One loop arginine stood out at this site, because it met the starting nanobody with both its backbone and its charged side chain. It belonged to the target, a PPOX class F420-dependent oxidoreductase from Streptomycetaceae, and shared the site with a glutamate and a partly hydrophobic helix. All structures and binding outcomes described here were predicted by computation, and none was measured.

Target sequence: MSRLTEFARRLASGPNYATIATIGKDGLPQQSVVWVKATDDGIAFSTVEGRVKHLNLLRDPRASVLIADRDNPYAYAVVRGAATMTRDGGPELIDELSHKYAGRSWLETATTPRVVVTIRAERVTEYGS

Starting nanobody sequence: DVQLVESGGGLVQAGGSLRLSCAASGFTPNSILEYWGRQAPGKGREWVSDILLENGKIYYASSVKGRFTISRDNAKNTLYLQMNNLKPEDTALYYCVKIIRTSGEIYIPVWGQGTQVTVSS

Folding the sequences together gives this model.
């Protein structure tokens, strides 16, 4: 059963930035920064169709997400697992994340649909917990 | 349900050509990404080429660029891989994958069984 630890859930619930690593076409990792939230069994973040991370996850759903404490770079968790993706709830998620991180409603500028990415917490590694 | 069937594999001498096809049977839901992969005996899967259906962008693995050509027939919803100047190292089970969006807006891969390509020296 996939499950976040208490420490990882606290990091994902707070306004800490996350770095997602996806597997690129050449087998090398591709990384980017995302806003994130905790879910019952893992974490979720937002992207749009056609972004590099979206295409990578379509081909290979394996992902690794590092969430570091904003004030202590030695306190972080790494959540590894398989991604699932849907457009359902896309505008709602990015708006929720915008309030969490920026304190305002999301002003969408993307020309392709918003995508909800959920990573099941199949493995969690903690540092400085 | 969508089922994918690859065809066109076989035994060919080095320097030869083959054309692989990947046809969908049954429903043909909208796909957003279609690709060919291959797996040589005792090795992991290797991505070969893909096409993004929204804008038609095509990418190739460096090992096949200039020799292989991906294409599709939109009317038949069939994906093709033209393989020219084949080399023994191209020997593998070739499979197609179509990433579809379901009615619930969920992205799901649909796999074919694969077609064997064997290149003799």
């Amino acid at each position: 059963m996939s499950r976040l630890t208490e420490f990882a859930r606290r990091l994902a619930s707070g306004p800490n930035y996350a770095t997602i690593a996806t597997i690129g076409k050449d087998g090398l990792p591709q990384q980017s920064v995302v806003w994130v939230k905790a879910t019952d069994d893992g974490i979720a973040f937002s992207t749009v169709e056609g972004r590099v991370k979206h295409l990578n996850l379509l081909r290979d759903p394996r992902a690794s997400v590092l969430i570091a404490d904003r004030d202590n770079p030695y306190a972080y968790a790494v959540v590894r697992g398989a991604a699932t993706m849907t457009r359902d709830g896309g505008p709602e998620l990015i708006d929720e994340l915008s309030h969490k991180y920026a304190g305002r409603s999301w002003l969408e500028t993307a020309t392709t649909p918003r995508v909800v990415v959920t990573i099941r917490a199949e493995r969690v590694t903690e540092y400085g917990s | 349900d969508v089922q994918l069937v690859e065809s066109g594999g076989g035994l060919v001498q080095a320097g030869g050509s083959l054309r692989l096809s990947c046809a969908a049977s049954g429903f043909t839901p909208n796909s957003i990404l279609e690709y060919w992969g291959r797996q040589a005996p005792g090795k992991g899967r290797e991505w070969v080429s893909d096409i993004l259906l929204e804008n038609g962008k095509i990418y190739y693995a460096s090992s096949v660029k200039g020799r292989f050509t991906i294409s599709r027939d939109n009317a038949k919803n069939t994906l093709y891989l033209q393989m020219n100047n084949l080399k023994p190292e191209d020997t593998a089970l070739y499979y197609c994958v179509k990433i579809i969006r379901t009615s619930g807006e969920i992205y799901i891969p649909v796999w074919g069984q694969g077609t064997q390509v064997t290149v003799s020296s």

Numbering runs sequentially along each chain and follows no antibody scheme. The loop arginine, target R87, met E105, R101 and Y107 of the binder's CDR3, and the last two also reached target E49. On the target's helix, L55, L58 and R59 faced side chains from the three CDRs, while target K25 lay against binder W47 and Y59. Each variant was made from the best design so far, called the template.

## Y35T

Binder Y35, in CDR1, rested against target R59 and was replaced by threonine. Predicted binding was weaker, and the variant could not be placed reliably on the target. A short, branched side chain probably could not reach the arginine as the aromatic ring had.

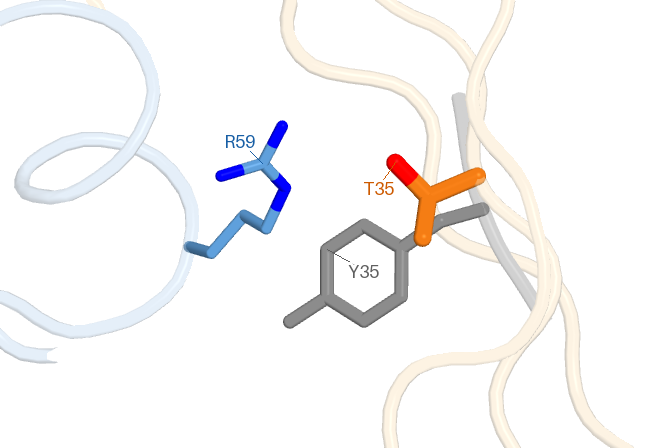
Y35T beside target R59, with the old side chain in gray, the new one in orange and the target in blue. These views use one predicted model apiece and draw its polar contacts as dashes; the text follows the consensus of the predictions, so the two can differ.

## E105D

In CDR3, E105 formed a salt bridge with target R87 and hydrogen-bonded through its backbone to target T86 and R87. Shortening it to aspartate was predicted to be deleterious. No dependable pose emerged, but keeping the charge was evidently not enough. A carboxylate closer to the main chain may have disturbed the backbone pairing.

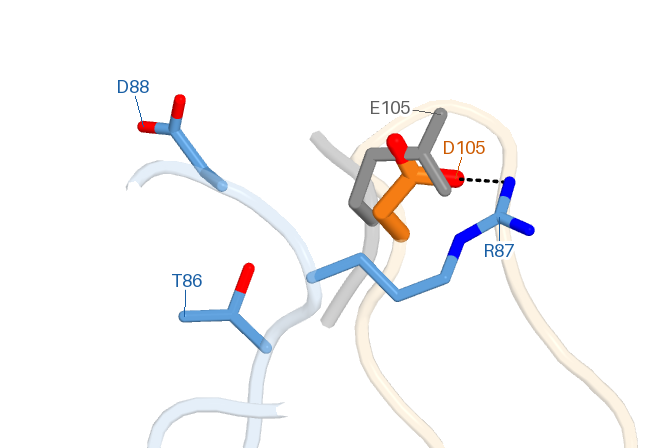
E105D with target T86, R87 and D88.

## Y107F

Binder Y107, also in CDR3, hydrogen-bonded to target E49 and nestled among target H54, L58, M85, T86, R87 and V115. Phenylalanine, which lacks only the hydroxyl, came out behind in the prediction. Its placement was uncertain, although so small a change suggested that the bond to E49 helped seat the ring.

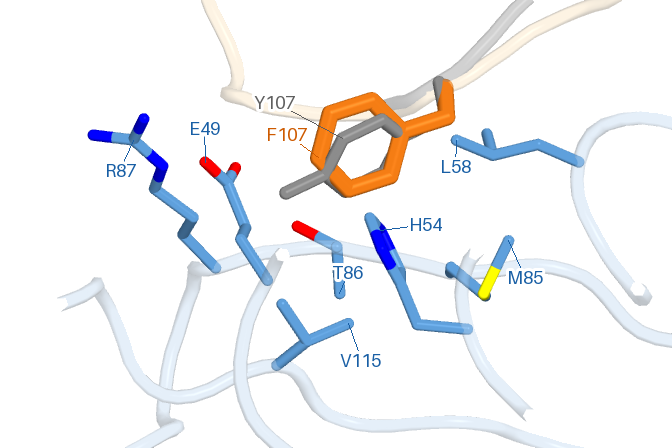
Y107F among target E49, H54, L58, M85, T86, R87 and V115.

## D50W+Y59N

Two CDR2 residues changed together: D50, the salt-bridge partner of target R59, became tryptophan, and Y59, which leaned on target K25, became asparagine. The pair weakened predicted binding and left no trustworthy complex. Lost charge pairing, added bulk or the missing tyrosine ring could each have been responsible.

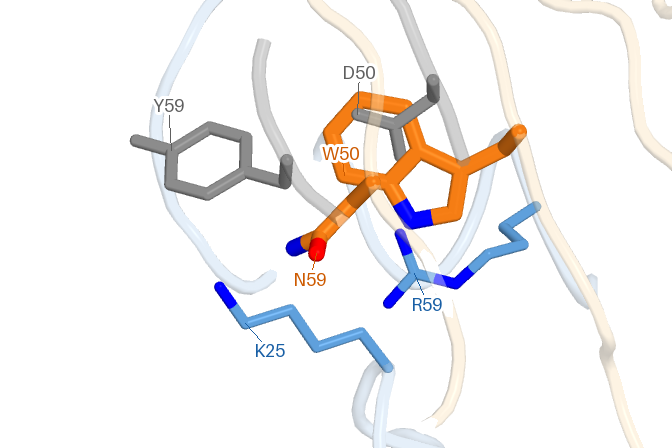
D50W+Y59N with target K25 and R59.

## I32V+E105D

This variant trimmed I32 in CDR1, which touched target L58, to valine, and again put aspartate in place of E105 opposite target T86 and R87. It came out behind in the prediction, without a well-defined pose. Since E105D had been unfavorable alone, the effect of the valine remained unknown.

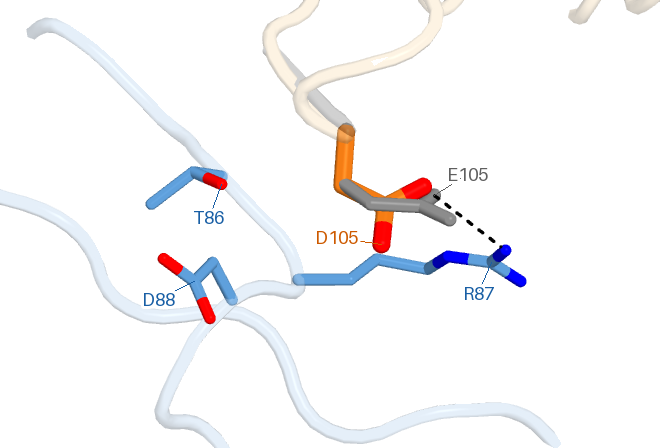
The E105D substitution of this pair, near target T86, R87 and D88.

## L52V+E105G

In CDR2, L52 lay against target L55 and was shortened to valine, while E105 became glycine, giving up the side chain that paired with target R87. Predicted binding was stronger, and the variant became the template. V52 still reached target L55, and G105 kept the main-chain hydrogen bond to R87. Binder R101 gained packing against target E49, whereas Y107 lost its contact with target T86. The salt bridge from position 105 thus appeared dispensable, though this comparison could not divide the credit between the substitutions.

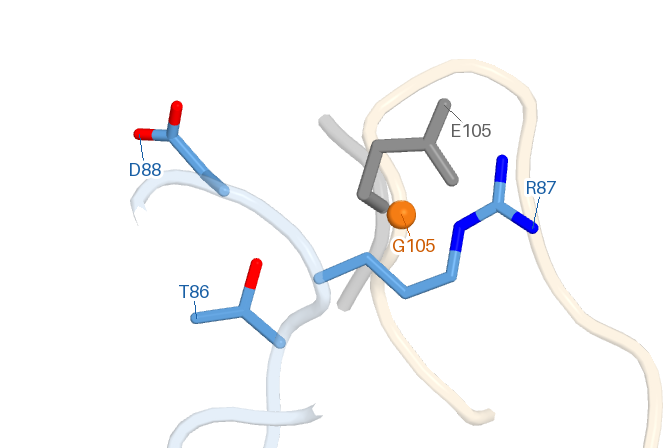
The E105G substitution of this pair, opposite target T86, R87 and D88.

## D50L+E54S

Two acidic CDR2 residues were replaced: D50, paired with target R59, by leucine, and E54, in contact with target T112, by serine. The combination was predicted to be strongly deleterious, and no reliable binding mode was found. Both variants lacking D50 had now fallen behind, which pointed toward its salt bridge, but each carried a second substitution.

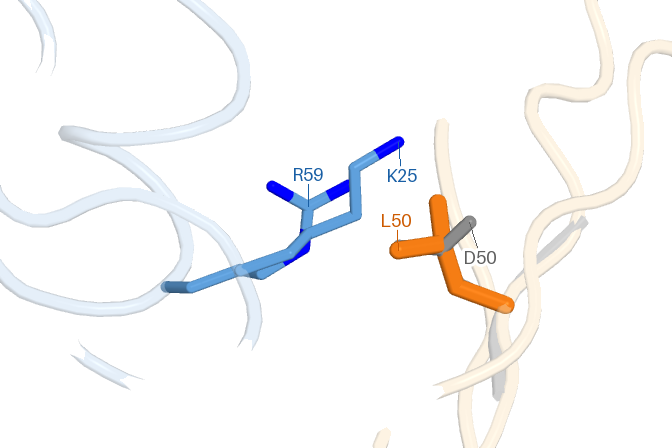
D50L near target K25 and R59, with the variant laid onto the earlier design's pose.

## T102V+G104E

In CDR3, T102 had no consistent target contact and G104 only grazed target T86. With valine and glutamate in their places, predicted binding was much weaker. The complex was too uncertain to interpret, and the sparse original contacts offered no explanation. An altered loop shape was one possibility.

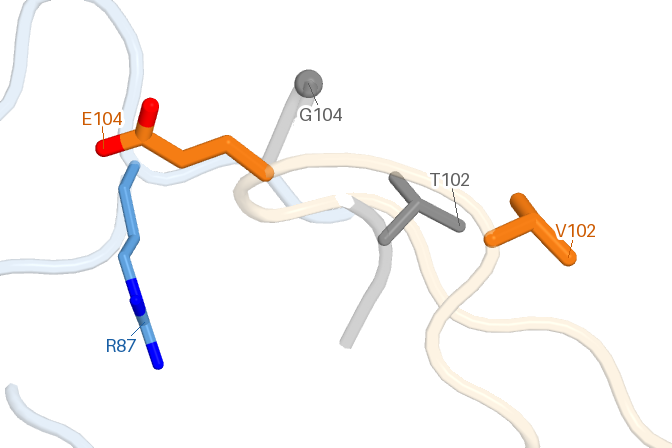
T102V+G104E near target R87.

## G104S

Binder G104, at the fringe of target T86, was next changed alone to serine. The substitution was predicted to be neutral and was not carried forward. The serine brushed target T86 and D88, and binder Y107 regained contact with T86. There seemed to be room for a small polar side chain here, but little for it to do.

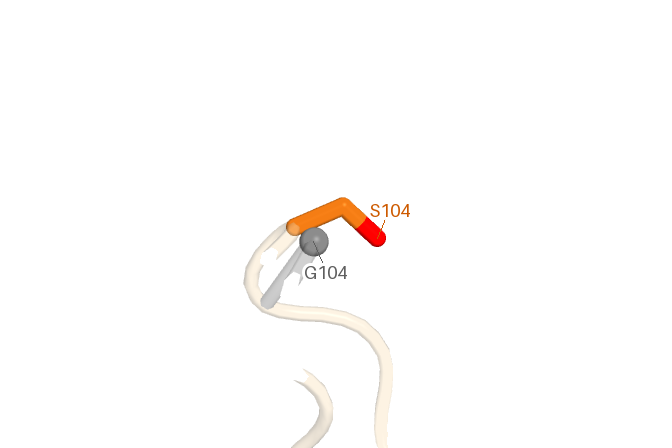
G104S, with no target residue close enough to be drawn.

## E54D

Binder E54, the CDR2 residue resting on target T112, was shortened to aspartate. This variant came out far ahead in the prediction and became the template. The local contacts did not explain why, since D54 no longer lay on T112 and sat near the like charge of target E49. Elsewhere, however, binder I32 gained contact with E49, and binder T102 made a backbone hydrogen bond to target R87. The shorter side chain may have let the neighboring loops settle more closely onto the target.

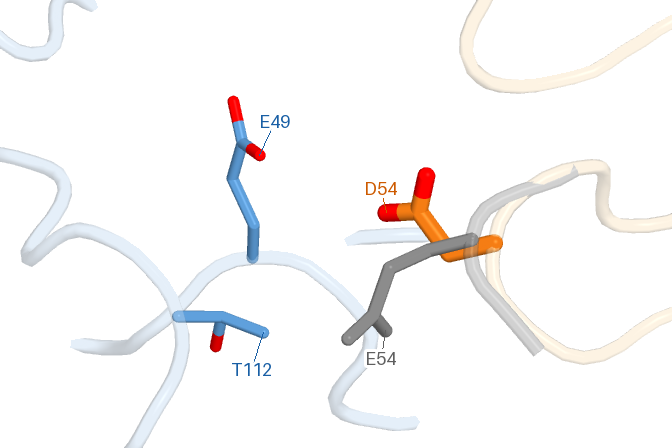
E54D with target E49 and T112.

## T102S+Y107R

Serine replaced binder T102, now bonded through its backbone to target R87. Arginine replaced Y107, which in this template hydrogen-bonded to target E49 and H54 and lay against L58, M85 and V115. Predicted binding was far weaker, with no credible pose. Although arginine could in principle pair with E49, its charge probably suited the hydrophobic part of the pocket poorly. The serine's share could not be separated.

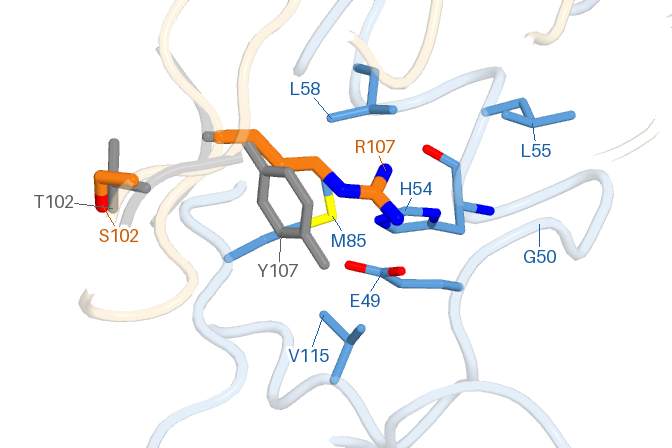
T102S+Y107R laid onto the earlier design's pose, with target E49, H54, L58, M85 and V115 among the residues drawn.

## V52Y+Y107W

Two binder side chains were enlarged: V52, against target L55, to tyrosine, and Y107, in the pocket between target E49, H54, L58 and M85, to tryptophan. The prediction put this variant far behind and could not settle on its placement. Either ring may have crowded its site, and tryptophan also lacked the hydroxyl that had engaged E49.

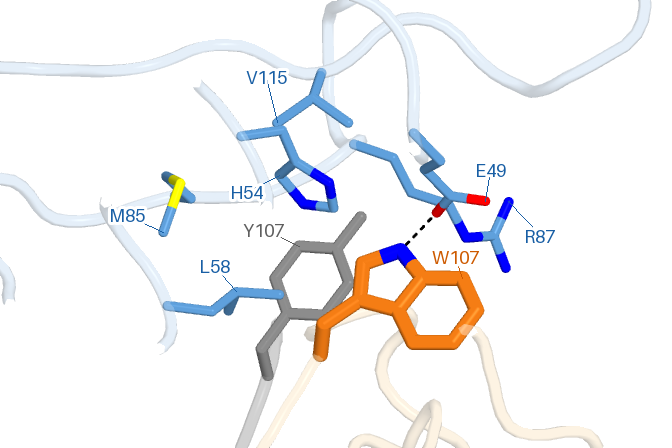
The Y107W substitution of this pair, among target E49, H54, L58, M85, R87 and V115.

## S103L

S103 in CDR3 made only glancing contact with target R87. Leucine there was predicted to be strongly deleterious. It found no lasting partner, and the binder lost the I32 contact with target E49, along with backbone hydrogen bonds from T102 to target R87 and from framework S62 to target D26. Such scattered losses suggested that the bulky hydrophobic group had altered the loop and shifted the whole nanobody.

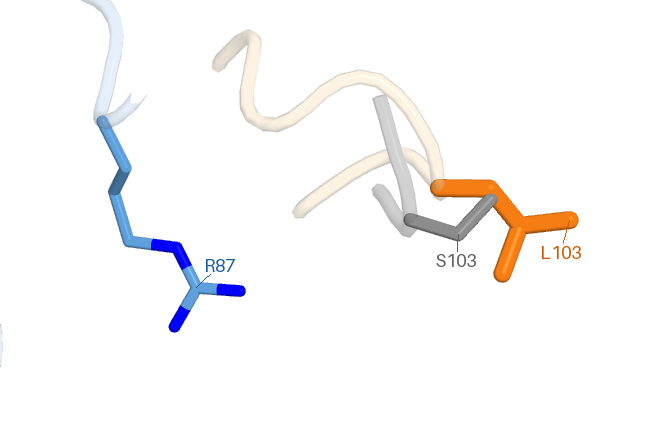
S103L beside target R87.

## V52L

Binder V52, in contact with target L55, was returned to the original leucine. Predicted binding weakened. Leucine still touched L55, but binder Y59 came away from target K25, and the S62 backbone bond to target D26 disappeared. This isolated a preference for valine, perhaps because the longer side chain held that flank of the nanobody away from the target.

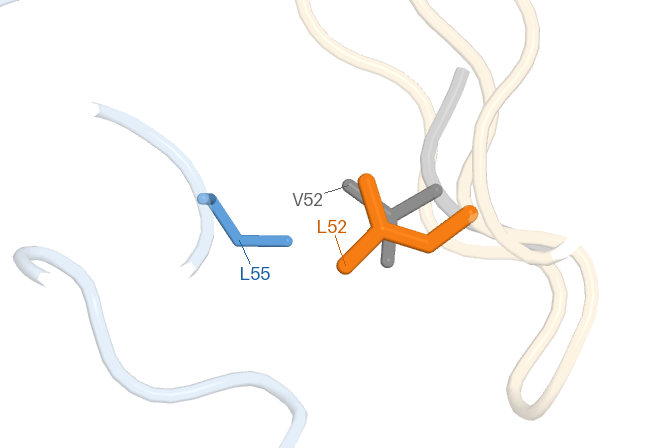
V52L against target L55.

## G105E

Binder G105, whose backbone bonded to target T86 and R87, was changed back to glutamate. The variant came out behind in the prediction. It kept those bonds, restored the salt bridge to R87 and added packing against target R87 and D88, yet lost the distant bond between the binder's S62 backbone and target D26. The extra local contacts may have come at the cost of the overall fit that glycine allowed.

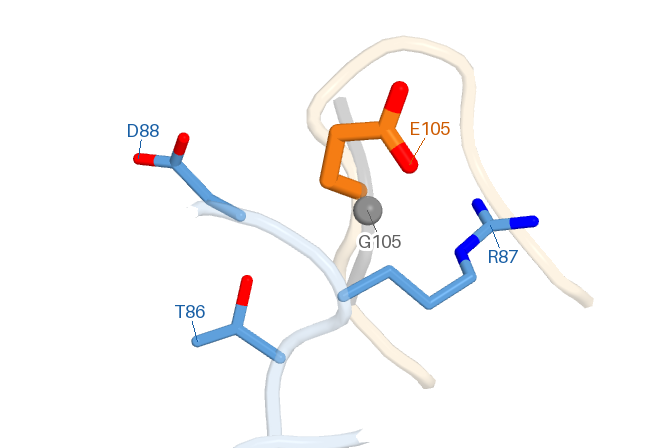
G105E with target T86, R87 and D88.

## I106R

I106 in CDR3, which only skimmed target M85, T86 and R87, became arginine. The substitution was predicted to be beneficial and was carried into the template. The arginine touched the same residues just as lightly, and binder Y59 lost its contact with target K25, so the contacts did not account for the gain. A charged side chain may simply have suited this peripheral position better than a hydrophobic one.

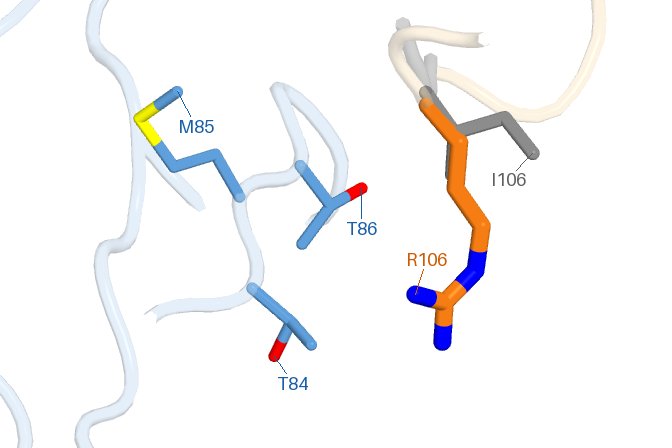
I106R alongside target T84, M85 and T86.

## G105N

Asparagine was tried in place of binder G105, still paired through its main chain with target T86 and R87. Predicted binding was much weaker. N105 retained the pairing, lay against R87 and hydrogen-bonded to target D88, and binder Y107 regained target T86. However, the binder lost contacts from I32 to target E49 and from W47 to target R59, as well as the S62 backbone bond to target D26. As with glutamate, accommodating a side chain here seemed to unseat other parts of the interface.

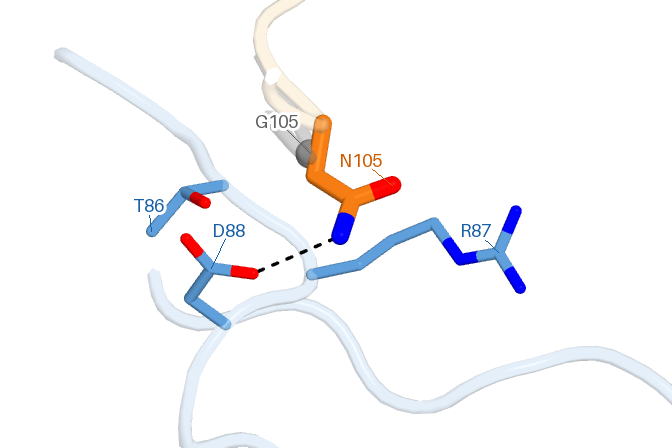
G105N opposite target T86, R87 and D88.

## I99Y

Near the base of CDR3, I99 sat against target L58. Replacing it with tyrosine was predicted to be highly deleterious. The tyrosine kept that contact and added a hydrogen bond to the L58 backbone, but binder I32 lost touch with L58, and binder Y35 and W47 both parted from target R59. The larger ring probably wedged its neighbors off the helix.

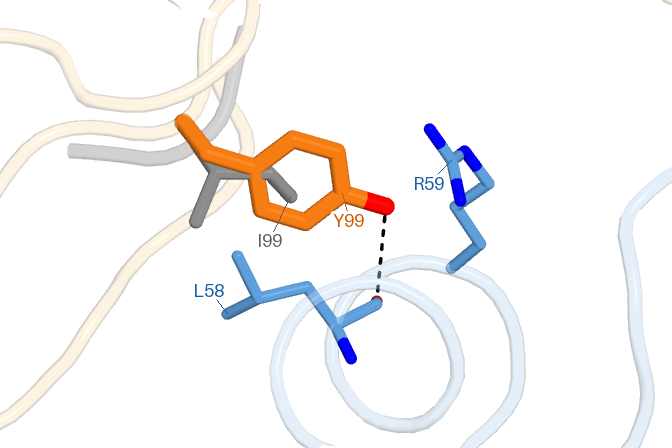
I99Y with target L58 and R59.

## The resulting design

The best design overall was the template reached with I106R, which carried L52V+E54D+E105G+I106R. Its predicted binding was much stronger than that of the starting nanobody, and its interface was modelled with moderate confidence.

Final nanobody sequence: DVQLVESGGGLVQAGGSLRLSCAASGFTPNSILEYWGRQAPGKGREWVSDIVLDNGKIYYASSVKGRFTISRDNAKNTLYLQMNNLKPEDTALYYCVKIIRTSGGRYIPVWGQGTQVTVSS

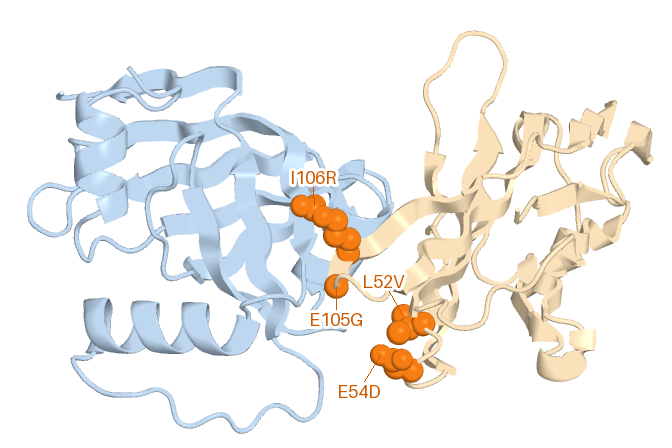
The whole final complex, with the target in pale blue, the binder in pale orange and the side chains that differ from the start as orange spheres.

## What the target favored

The predictions favored a tyrosine at binder position 107, with its ring among target H54, L58, M85, R87 and V115 and its hydroxyl on target E49, which also formed a salt bridge with binder R101. Along target T86 and R87 they favored backbone hydrogen bonding, supplied by binder G105 and T102. Glycine did best at 105, serine was preferred to leucine at 103, either glycine or serine served at 104, and arginine was preferred to isoleucine at 106.

Against the target's helix, the favored surface was largely aliphatic, with binder V52 on L55 and binder I32, L33 and I99 around L58. Target R59 was held by binder L33, Y35 and W47 and by a salt bridge from D50, which seemed worth keeping although it was never changed alone. Aspartate was strongly preferred to glutamate at binder position 54, despite the nearby target E49. The framework contributed too, with W47 on target K25 and S62 bonded to target D26.

The predictions argued against replacing binder Y107, shrinking Y35, or adding bulk at binder positions 52, 99, 103 and 105. At 99 and 105, larger side chains made new hydrogen bonds or a salt bridge and still weakened predicted binding as contacts elsewhere fell away. At those positions the target appeared to favor compact residues that let the rest of the interface stay seated.